Researcher: A phenylalanine on a strand of HU, the bacterial DNA-binding protein, lies between two phenylalanines of a 93-residue minibinder.

The target, HU, is: MNKKDLIKVVATETGFPMKDVQKTIDTFLKELSEEVNKEDVAIKDFGTFKTVIQKARIARNPATGELVEVPEKKVLKFKPSKNALSLKWL

The starting binder is: SNSERRLRRSMRLLRRLGRFLRRYAKNGDSESFFLALTLFFTTVIKALNAAESRRQRERVKREARRMLREVLKEAEDEEIADQARDVIEVLSS

This is the structural model for those sequences.
């Protein structure tokens, strides 16, 4: 699922206009990415968002079959909380 | 019933997300995997809240774990695999 698909799902579930959901999700991901570079971002009883280092590697492009160099980079990781199964978010 | 409709809708979305997760694990697309996994976990919680019995709740967890084990078969990136294993562990408690 890419961001566009995420936006569609959220708009359907909330009944909010797609444009408003897109702006909200874009801002959330931007702010999350910036904050997580400083320290982990915990959402109580749901989980923690972290930055991890994805090591440089050689990978195959599944579309072309070509081997490409994938440089080291920081990526977002989600670590779930065991408490989350009891959440009543609906 | 309203709960049954919500459970069926959540399980349909969960199966779609499972297919996306497998694709992104195979492709090594960590950013798309992160987004899909976060929504997958949220959707499991929604399905558990829609379940009306312990049997239904255990079925949801079992199916979600099965989907994530299929993701592990595709995952070549260790960080992707770690995230899938972390969710499986939560669903096993």
């Amino acid at each position: 699922m890419n961001k566009k698909d995420l936006i569609k799902v959220v708009a359907t579930e909330t009944g909010f206009p797609m444009k408003d959901v897109q702006k909200t999700i874009d801002t959330f991901l931007k702010e999350l990415s910036e904050e997580v570079n400083k320290e982990d971002v915990a959402i109580k009883d749901f989980g923690t968002f972290k930055t991890v280092i994805q090591k440089a590697r050689i990978a195959r492009n599944p579309a072309t079959g070509e081997l490409v160099e994938v440089p080291e980079k920081k990526v977002l990781k989600f670590k779930p909380s065991k408490n989350a199964l009891s959440l009543k978010w609906l | 019933s309203n709960s049954e409709r919500r459970l069926r809708r959540s399980m349909r979305l969960l199966r779609r997300l499972g297919r996306f997760l497998r694709r992104y694990a195979k492709n090594g697309d960590s950013e798309s995997f992160f987004l899909a996994l976060t929504l997958f976990f949220t959707t499991v919680i929604k399905a558990l809240n829609a379940a009306e019995s312990r049997r239904q709740r255990e079925r949801v967890k079992r199916e979600a774990r099965r989907m994530l084990r299929e993701v592990l078969k595709e995952a070549e990136d260790e960080e992707i695999a770690d995230q899938a294993r972390d969710v499986i562990e939560v669903l096993s408690s």

Modeller: That is target Phe78, which forms a hydrophobic patch with Phe46 and Phe49. All structures and binding outcomes here are computed, not measured.

Researcher: Binder Phe20 in helix 1 and Ala36 in helix 2 both rest on target Met1. What do p.Phe20Ile and p.Ala36Val do?

Modeller: The variant is predicted to bind more weakly, so the starting binder remains the parent sequence, the best so far. No reliable pose emerges, leaving lost ring contact or crowding as guesses.

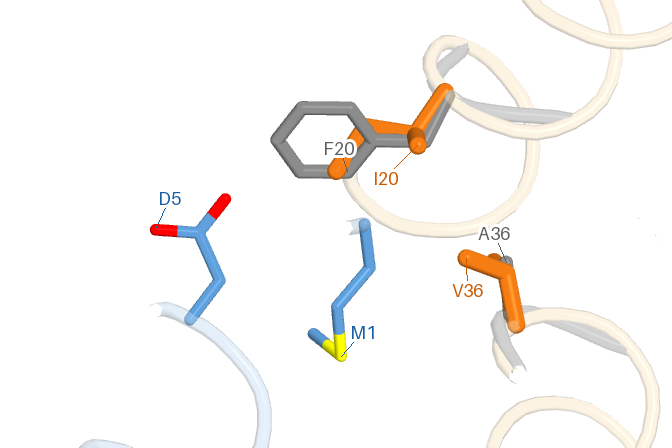
Swaps p.Phe20Ile and p.Ala36Val laid onto the earlier pose near target Met1 and Asp5, with old side chains gray, new ones orange and target residues blue. Here and below, any dashes link polar atoms that lie close in one sampled model; the text goes by what most predictions agree on, which may be fewer bonds.

Researcher: In helix 4, Val87 contacts target Pro80 and Glu89 grazes target Lys82. What about p.Val87Ile with p.Glu89Trp?

Modeller: The pair is computed to be favorable and is carried forward. Ile87 stays on Pro80, and Trp89 lies against Lys82. Added nonpolar surface may help, but contacts also shift elsewhere, including a new salt bridge from binder Arg23 to target Asp5.

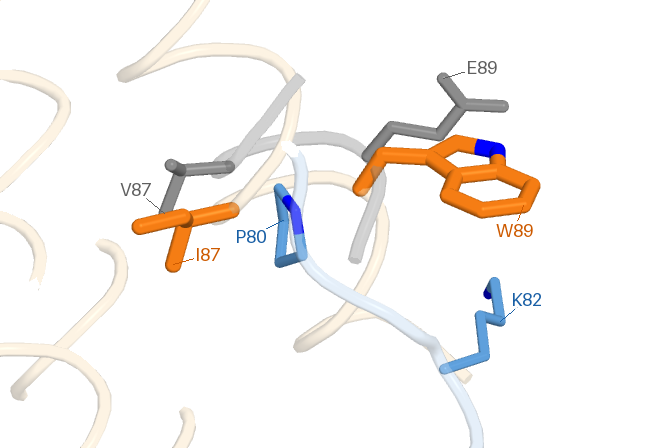
Swaps p.Val87Ile and p.Glu89Trp beside target Pro80 and Lys82.

Researcher: And p.Thr38Val with p.Gln83Met? Thr38 in helix 2 touches target Phe46 and Phe49, while Gln83 in helix 4 touches target Lys77 and hydrogen-bonds to the Phe78 backbone.

Modeller: This variant is predicted to bind more tightly and becomes the parent sequence. Val38 meets Phe46 and Phe78, Met83 meets Lys77 and Phe78, and binder Asp82 gains a salt bridge to Lys77. Together, the nonpolar side chains probably suit the aromatic patch well enough to offset the lost hydrogen bond.

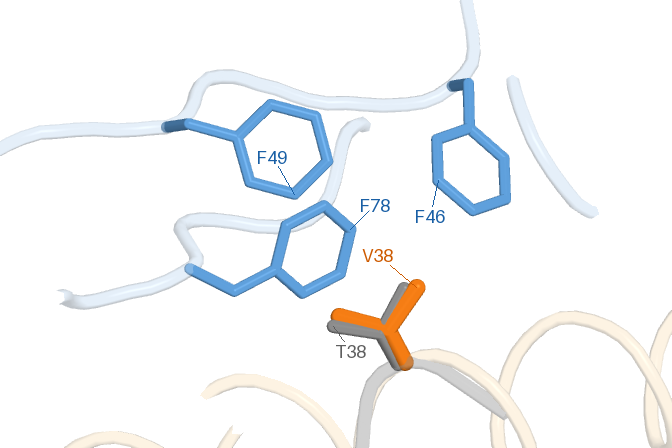
Swap p.Thr38Val with target Phe46, Phe49 and Phe78.

Researcher: In helix 2, Phe34 reaches target Leu29, Leu32, Phe49, Leu76, Lys77 and Phe78, and Thr42 touches target Leu90. How do p.Phe34Leu and p.Thr42Ile fare?

Modeller: Predicted binding is about the same, so neither is kept. Leu34 loses Leu29 and Leu32, while Ile42 finds the target's Phe46 and Trp89. The loss and gain may cancel, or both may be minor.

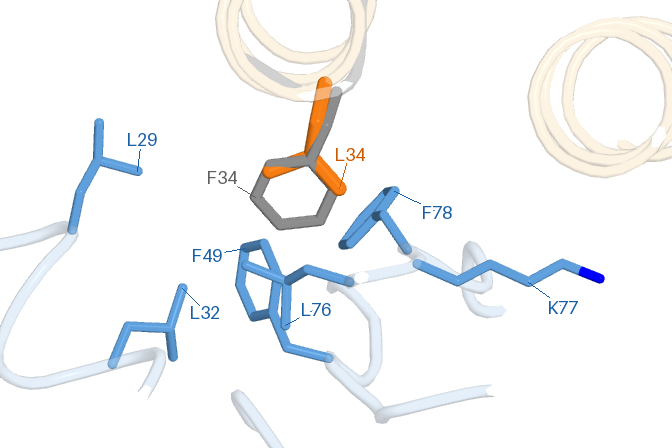
Swap p.Phe34Leu among target Leu29, Leu32, Phe49 and Phe78.

Researcher: Met83 lies on target Lys77 and Phe78, and the binder's terminal Ser93 on target Lys82. What follows from p.Met83Val and p.Ser93Gln?

Modeller: They are computed to be strongly unfavorable and are dropped. Val83 keeps Phe78 but loses Lys77, and Gln93 has no lasting contact. Short, branched valine plausibly lacks methionine's reach and suits a helix less well, though this variant cannot separate the swaps.

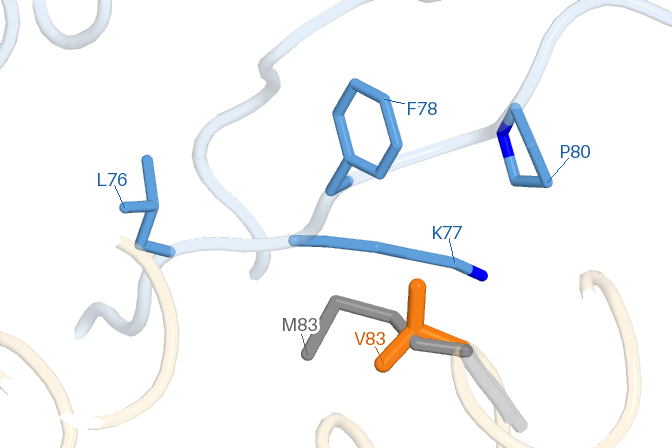
Swap p.Met83Val near target Leu76, Lys77, Phe78 and Pro80.

Researcher: Leu13 in helix 1 touches target Glu13. Glu79 in helix 4 touches target Val52 and Gln54 and forms a salt bridge with Lys77. What about p.Leu13Phe plus p.Glu79Val?

Modeller: Tighter binding is predicted, and both enter the parent sequence. Phe13 covers target Val9 as well as Glu13, and Val79 sits against target Val52, Val75 and Lys77. The combined hydrophobic packing seems to outweigh the salt bridge, which may be worth little near solvent.

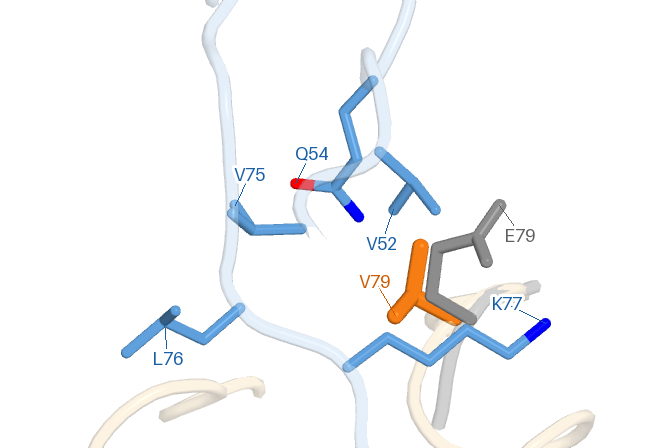
Swap p.Glu79Val with target Val52, Gln54, Val75 and Lys77.

Researcher: Binder Thr42 now only brushes the target's Phe46 and Trp89. What does p.Thr42Tyr do alone?

Modeller: It is computed to be unfavorable, so threonine stays. Tyr42 does settle against Phe46, but binder Tyr24 loses target Leu6. The bulky ring may gain its contact by disturbing the fit elsewhere.

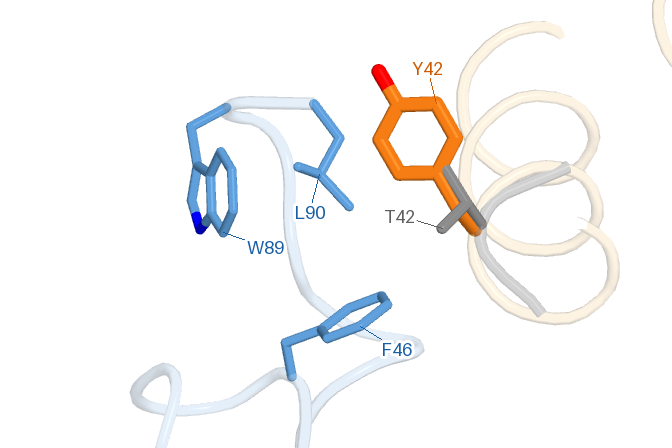
Swap p.Thr42Tyr near target Phe46, Trp89 and Leu90.

Researcher: And p.Phe13Leu with p.Met83Trp, where Phe13 covers target Val9 and Glu13, and Met83 spans target Lys77 and Phe78?

Modeller: That variant is predicted to bind far more weakly and is set aside. Leu13 loses Val9. Trp83 hydrogen-bonds to the target's Leu76 backbone but leaves Phe78, and binder Val79 loses target Val52 and Lys77. The rigid indole may displace its neighbors, although the reversal at position 13 could contribute.

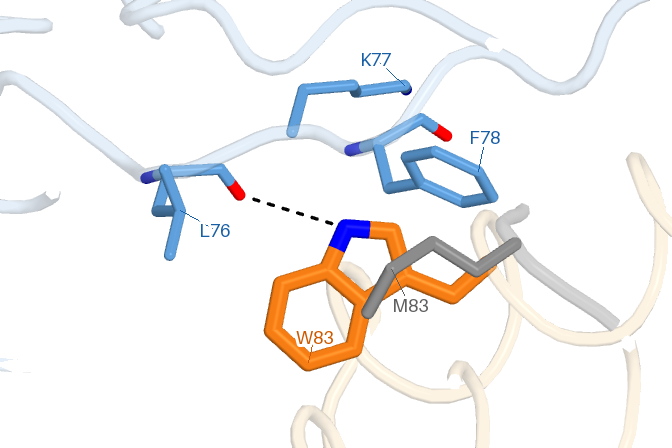
Swap p.Met83Trp beside target Leu76, Lys77 and Phe78.

Researcher: In helix 2, Glu31 contacts target Leu29, and Leu35 contacts target Leu6 and Ile25. How about p.Glu31Val and p.Leu35Arg?

Modeller: The combination is computed to be highly unfavorable and is not kept. There is no dependable pose to inspect. Burying arginine's charge among aliphatic side chains is a likely cost, but valine's part is unknown.

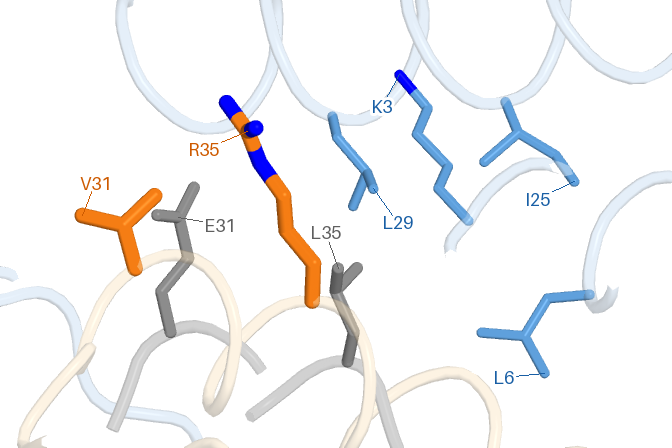
Swaps p.Leu35Arg and p.Glu31Val with target Lys3, Leu6, Ile25 and Leu29.

Researcher: Arg9 in helix 1 holds target Glu13 through a salt bridge and a hydrogen bond to its backbone. What if p.Arg9Thr accompanies p.Leu35Met, at that same leucine on target Leu6 and Ile25?

Modeller: Weaker binding is predicted, and the parent sequence stands. Thr9 scarcely reaches Glu13, while Met35 keeps Leu6 and trades Ile25 for target Leu29. Either the lost charge pair or the altered packing could be responsible.

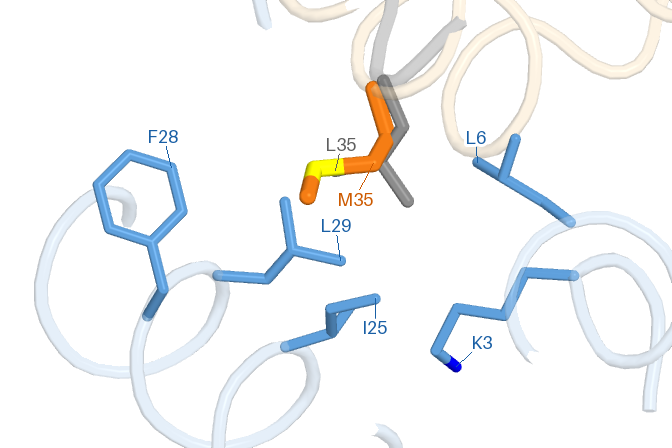
Swap p.Leu35Met among target Leu6, Ile25, Phe28 and Leu29.

Researcher: With Arg9 paired to target Glu13, and Val79 on target Val52, Val75 and Lys77, what do p.Arg9Asp and p.Val79Met give?

Modeller: They are computed to be unfavorable, so both are discarded. Asp9 makes no stable contact and may be repelled by Glu13, while Met79 loses Val52. Both variants lacking Arg9 point toward a useful salt bridge, though neither isolates it.

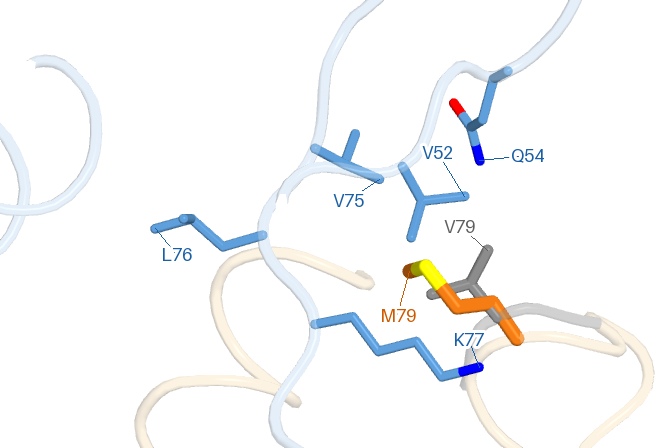
Swap p.Val79Met near target Val52, Val75 and Lys77.

Researcher: Tyr24 in helix 1 rests on target Met1 and Leu6. What about p.Tyr24Phe?

Modeller: This single swap is predicted to bind more tightly and joins the parent sequence. Phe24 touches target Asn2 and Leu6. Binder Phe20 gains Met1 and binder Thr42 gains target Leu90, though the bridge from Arg23 to target Asp5 disappears. Removing the hydroxyl probably lets the ring settle without a polar group to accommodate.

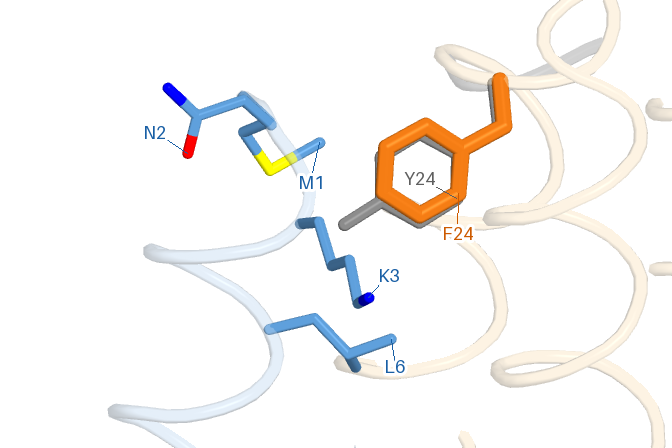
Swap p.Tyr24Phe with target Met1, Asn2, Lys3 and Leu6.

Researcher: Phe41 in helix 2 nestles among target Phe46, Phe78, Pro80 and Ala84, and Ser93 now grazes target Leu85. How do p.Phe41Trp and p.Ser93Gln compare?

Modeller: They are computed to be roughly neutral and are not adopted. Trp41 keeps those partners and adds a hydrogen bond to the Phe46 backbone, but Gln93 finds no steady partner and binder Leu91 loses Leu85. The pocket apparently accepts a larger ring without clear benefit.

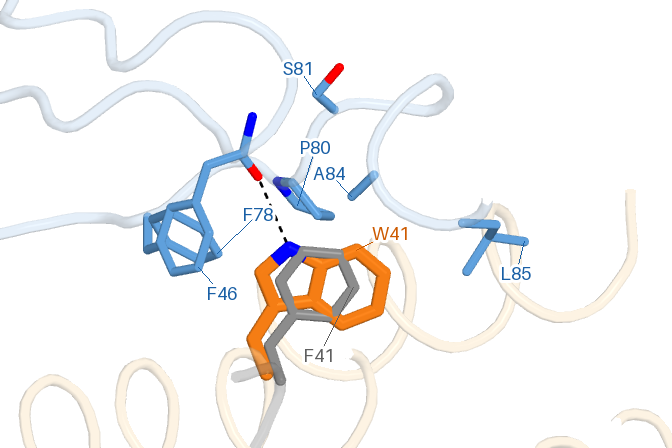
Swap p.Phe41Trp among target Phe46, Phe78, Pro80 and Ala84.

Researcher: And p.Phe34Tyr with p.Phe41Arg? Both original rings touch target Phe78, with Phe34 also on target Phe49 and nearby leucines, and Phe41 on target Phe46.

Modeller: The variant is predicted to bind much more weakly, so both phenylalanines stay. It yields no trustworthy pose. A hydroxyl and a charge are presumably costly to bury in this hydrophobic center, but their shares are unresolved.

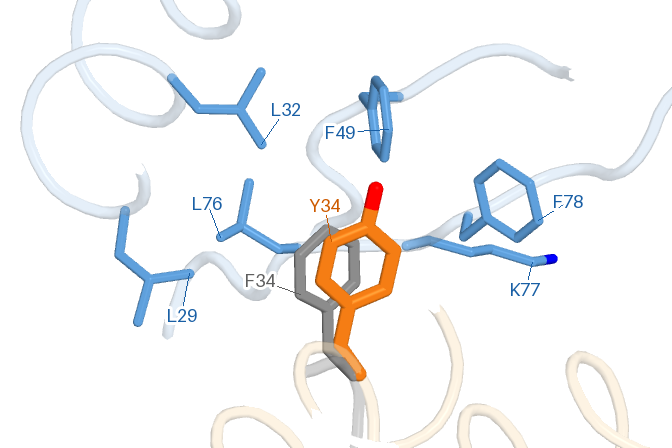
Swap p.Phe34Tyr laid onto the earlier pose, with target Leu29, Leu32, Phe49 and Phe78.

Researcher: Ser32 in helix 2 skims target Lys3 and Leu6, as Ser93 does target Leu85. What happens with p.Ser32Asn and p.Ser93Gln?

Modeller: Predicted binding hardly changes, and the parent sequence is retained. Asn32 contacts Lys3, Gln93 again has no lasting partner, and binder Phe24 loses Leu6. Gln93 appears tolerated, which suggests that Val83 drove the earlier large drop.

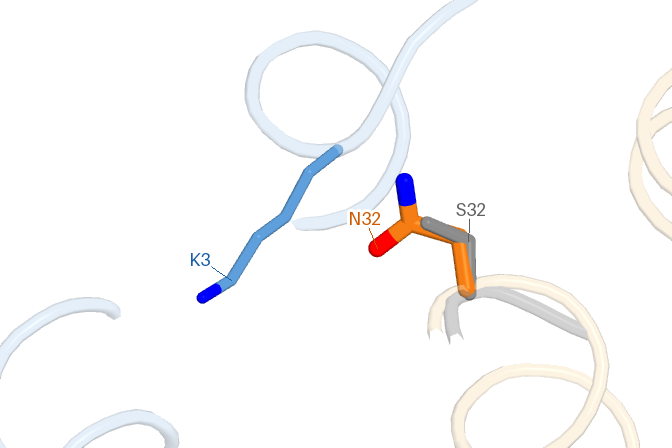
Swap p.Ser32Asn beside target Lys3.

Researcher: Arg16 in helix 1 leans on target Val9, and Phe34 stretches from target Leu29 and Leu32 to the strands. What about p.Arg16Lys with p.Phe34Leu?

Modeller: The computed effect is about neutral, and neither is carried forward. Lys16 only grazes Val9, and Leu34 again loses both helical leucines while keeping the strand contacts. Position 34 seems to need hydrophobicity more than an aromatic ring.

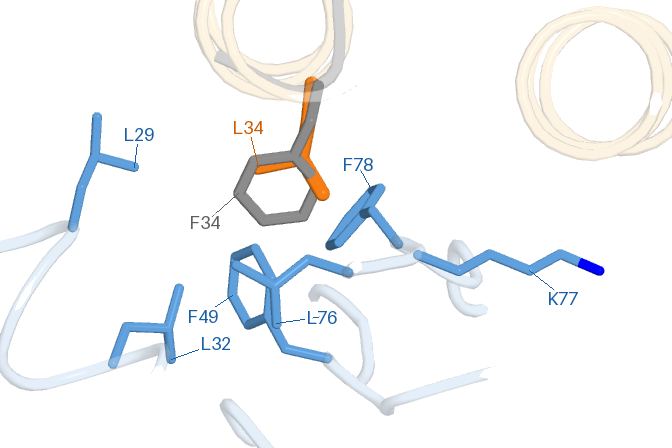
Swap p.Phe34Leu with target Leu29, Leu32, Phe49, Leu76, Lys77 and Phe78.

Researcher: Ser30, early in helix 2, lightly touches target Val75. What does p.Ser30Pro do?

Modeller: It is predicted to bind about as tightly, so serine remains. Pro30 makes only glancing contact with target Gln54, Lys73 and Val75. Proline is often tolerated at the start of a helix, which may apply here.

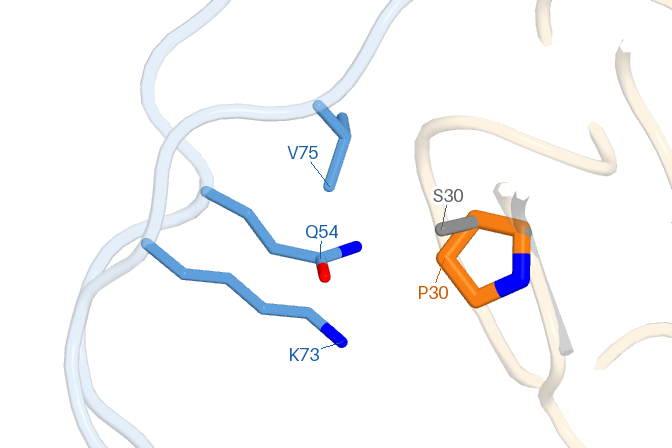
Swap p.Ser30Pro near target Gln54, Lys73 and Val75.

Researcher: Which design comes out best overall?

Modeller: The one carrying p.Leu13Phe, p.Tyr24Phe, p.Thr38Val, p.Glu79Val, p.Gln83Met, p.Val87Ile and p.Glu89Trp, which is predicted to bind far more tightly than the starting binder.

Its sequence is: SNSERRLRRSMRFLRRLGRFLRRFAKNGDSESFFLALVLFFTTVIKALNAAESRRQRERVKREARRMLREVLKEAEDEVIADMARDIIWVLSS

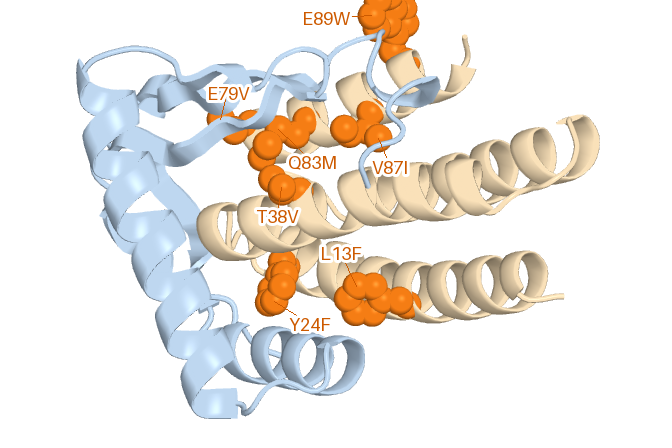
The whole final complex, with the target pale blue, the binder pale orange and side chains that differ from the start as orange spheres.

Researcher: What does this target want from a binder?

Modeller: The predictions favor a nonpolar center over target Phe46, Phe49, Phe78 and Pro80. On the binder, that means phenylalanine or leucine at 34, valine at 38, an aromatic ring at 41, flexible methionine at 83 and isoleucine at 87, flanked by Val79 and Trp89. Against the target's N-terminal region, they favor phenylalanines at 13, 20 and 24, with leucine at 35. Charges fit where they have partners, as binder Arg9, Asp82 and Asp86 do in target Glu13, Lys77 and Lys79, respectively.

Most swaps come in pairs, so individual preferences are largely inferred. With that caution, the predictions argue against arginine at 35 or 41, tyrosine at 42, valine or tryptophan at 83, and giving up Arg9. They favor hydrophobic side chains sized to fit without costing their neighbors contact.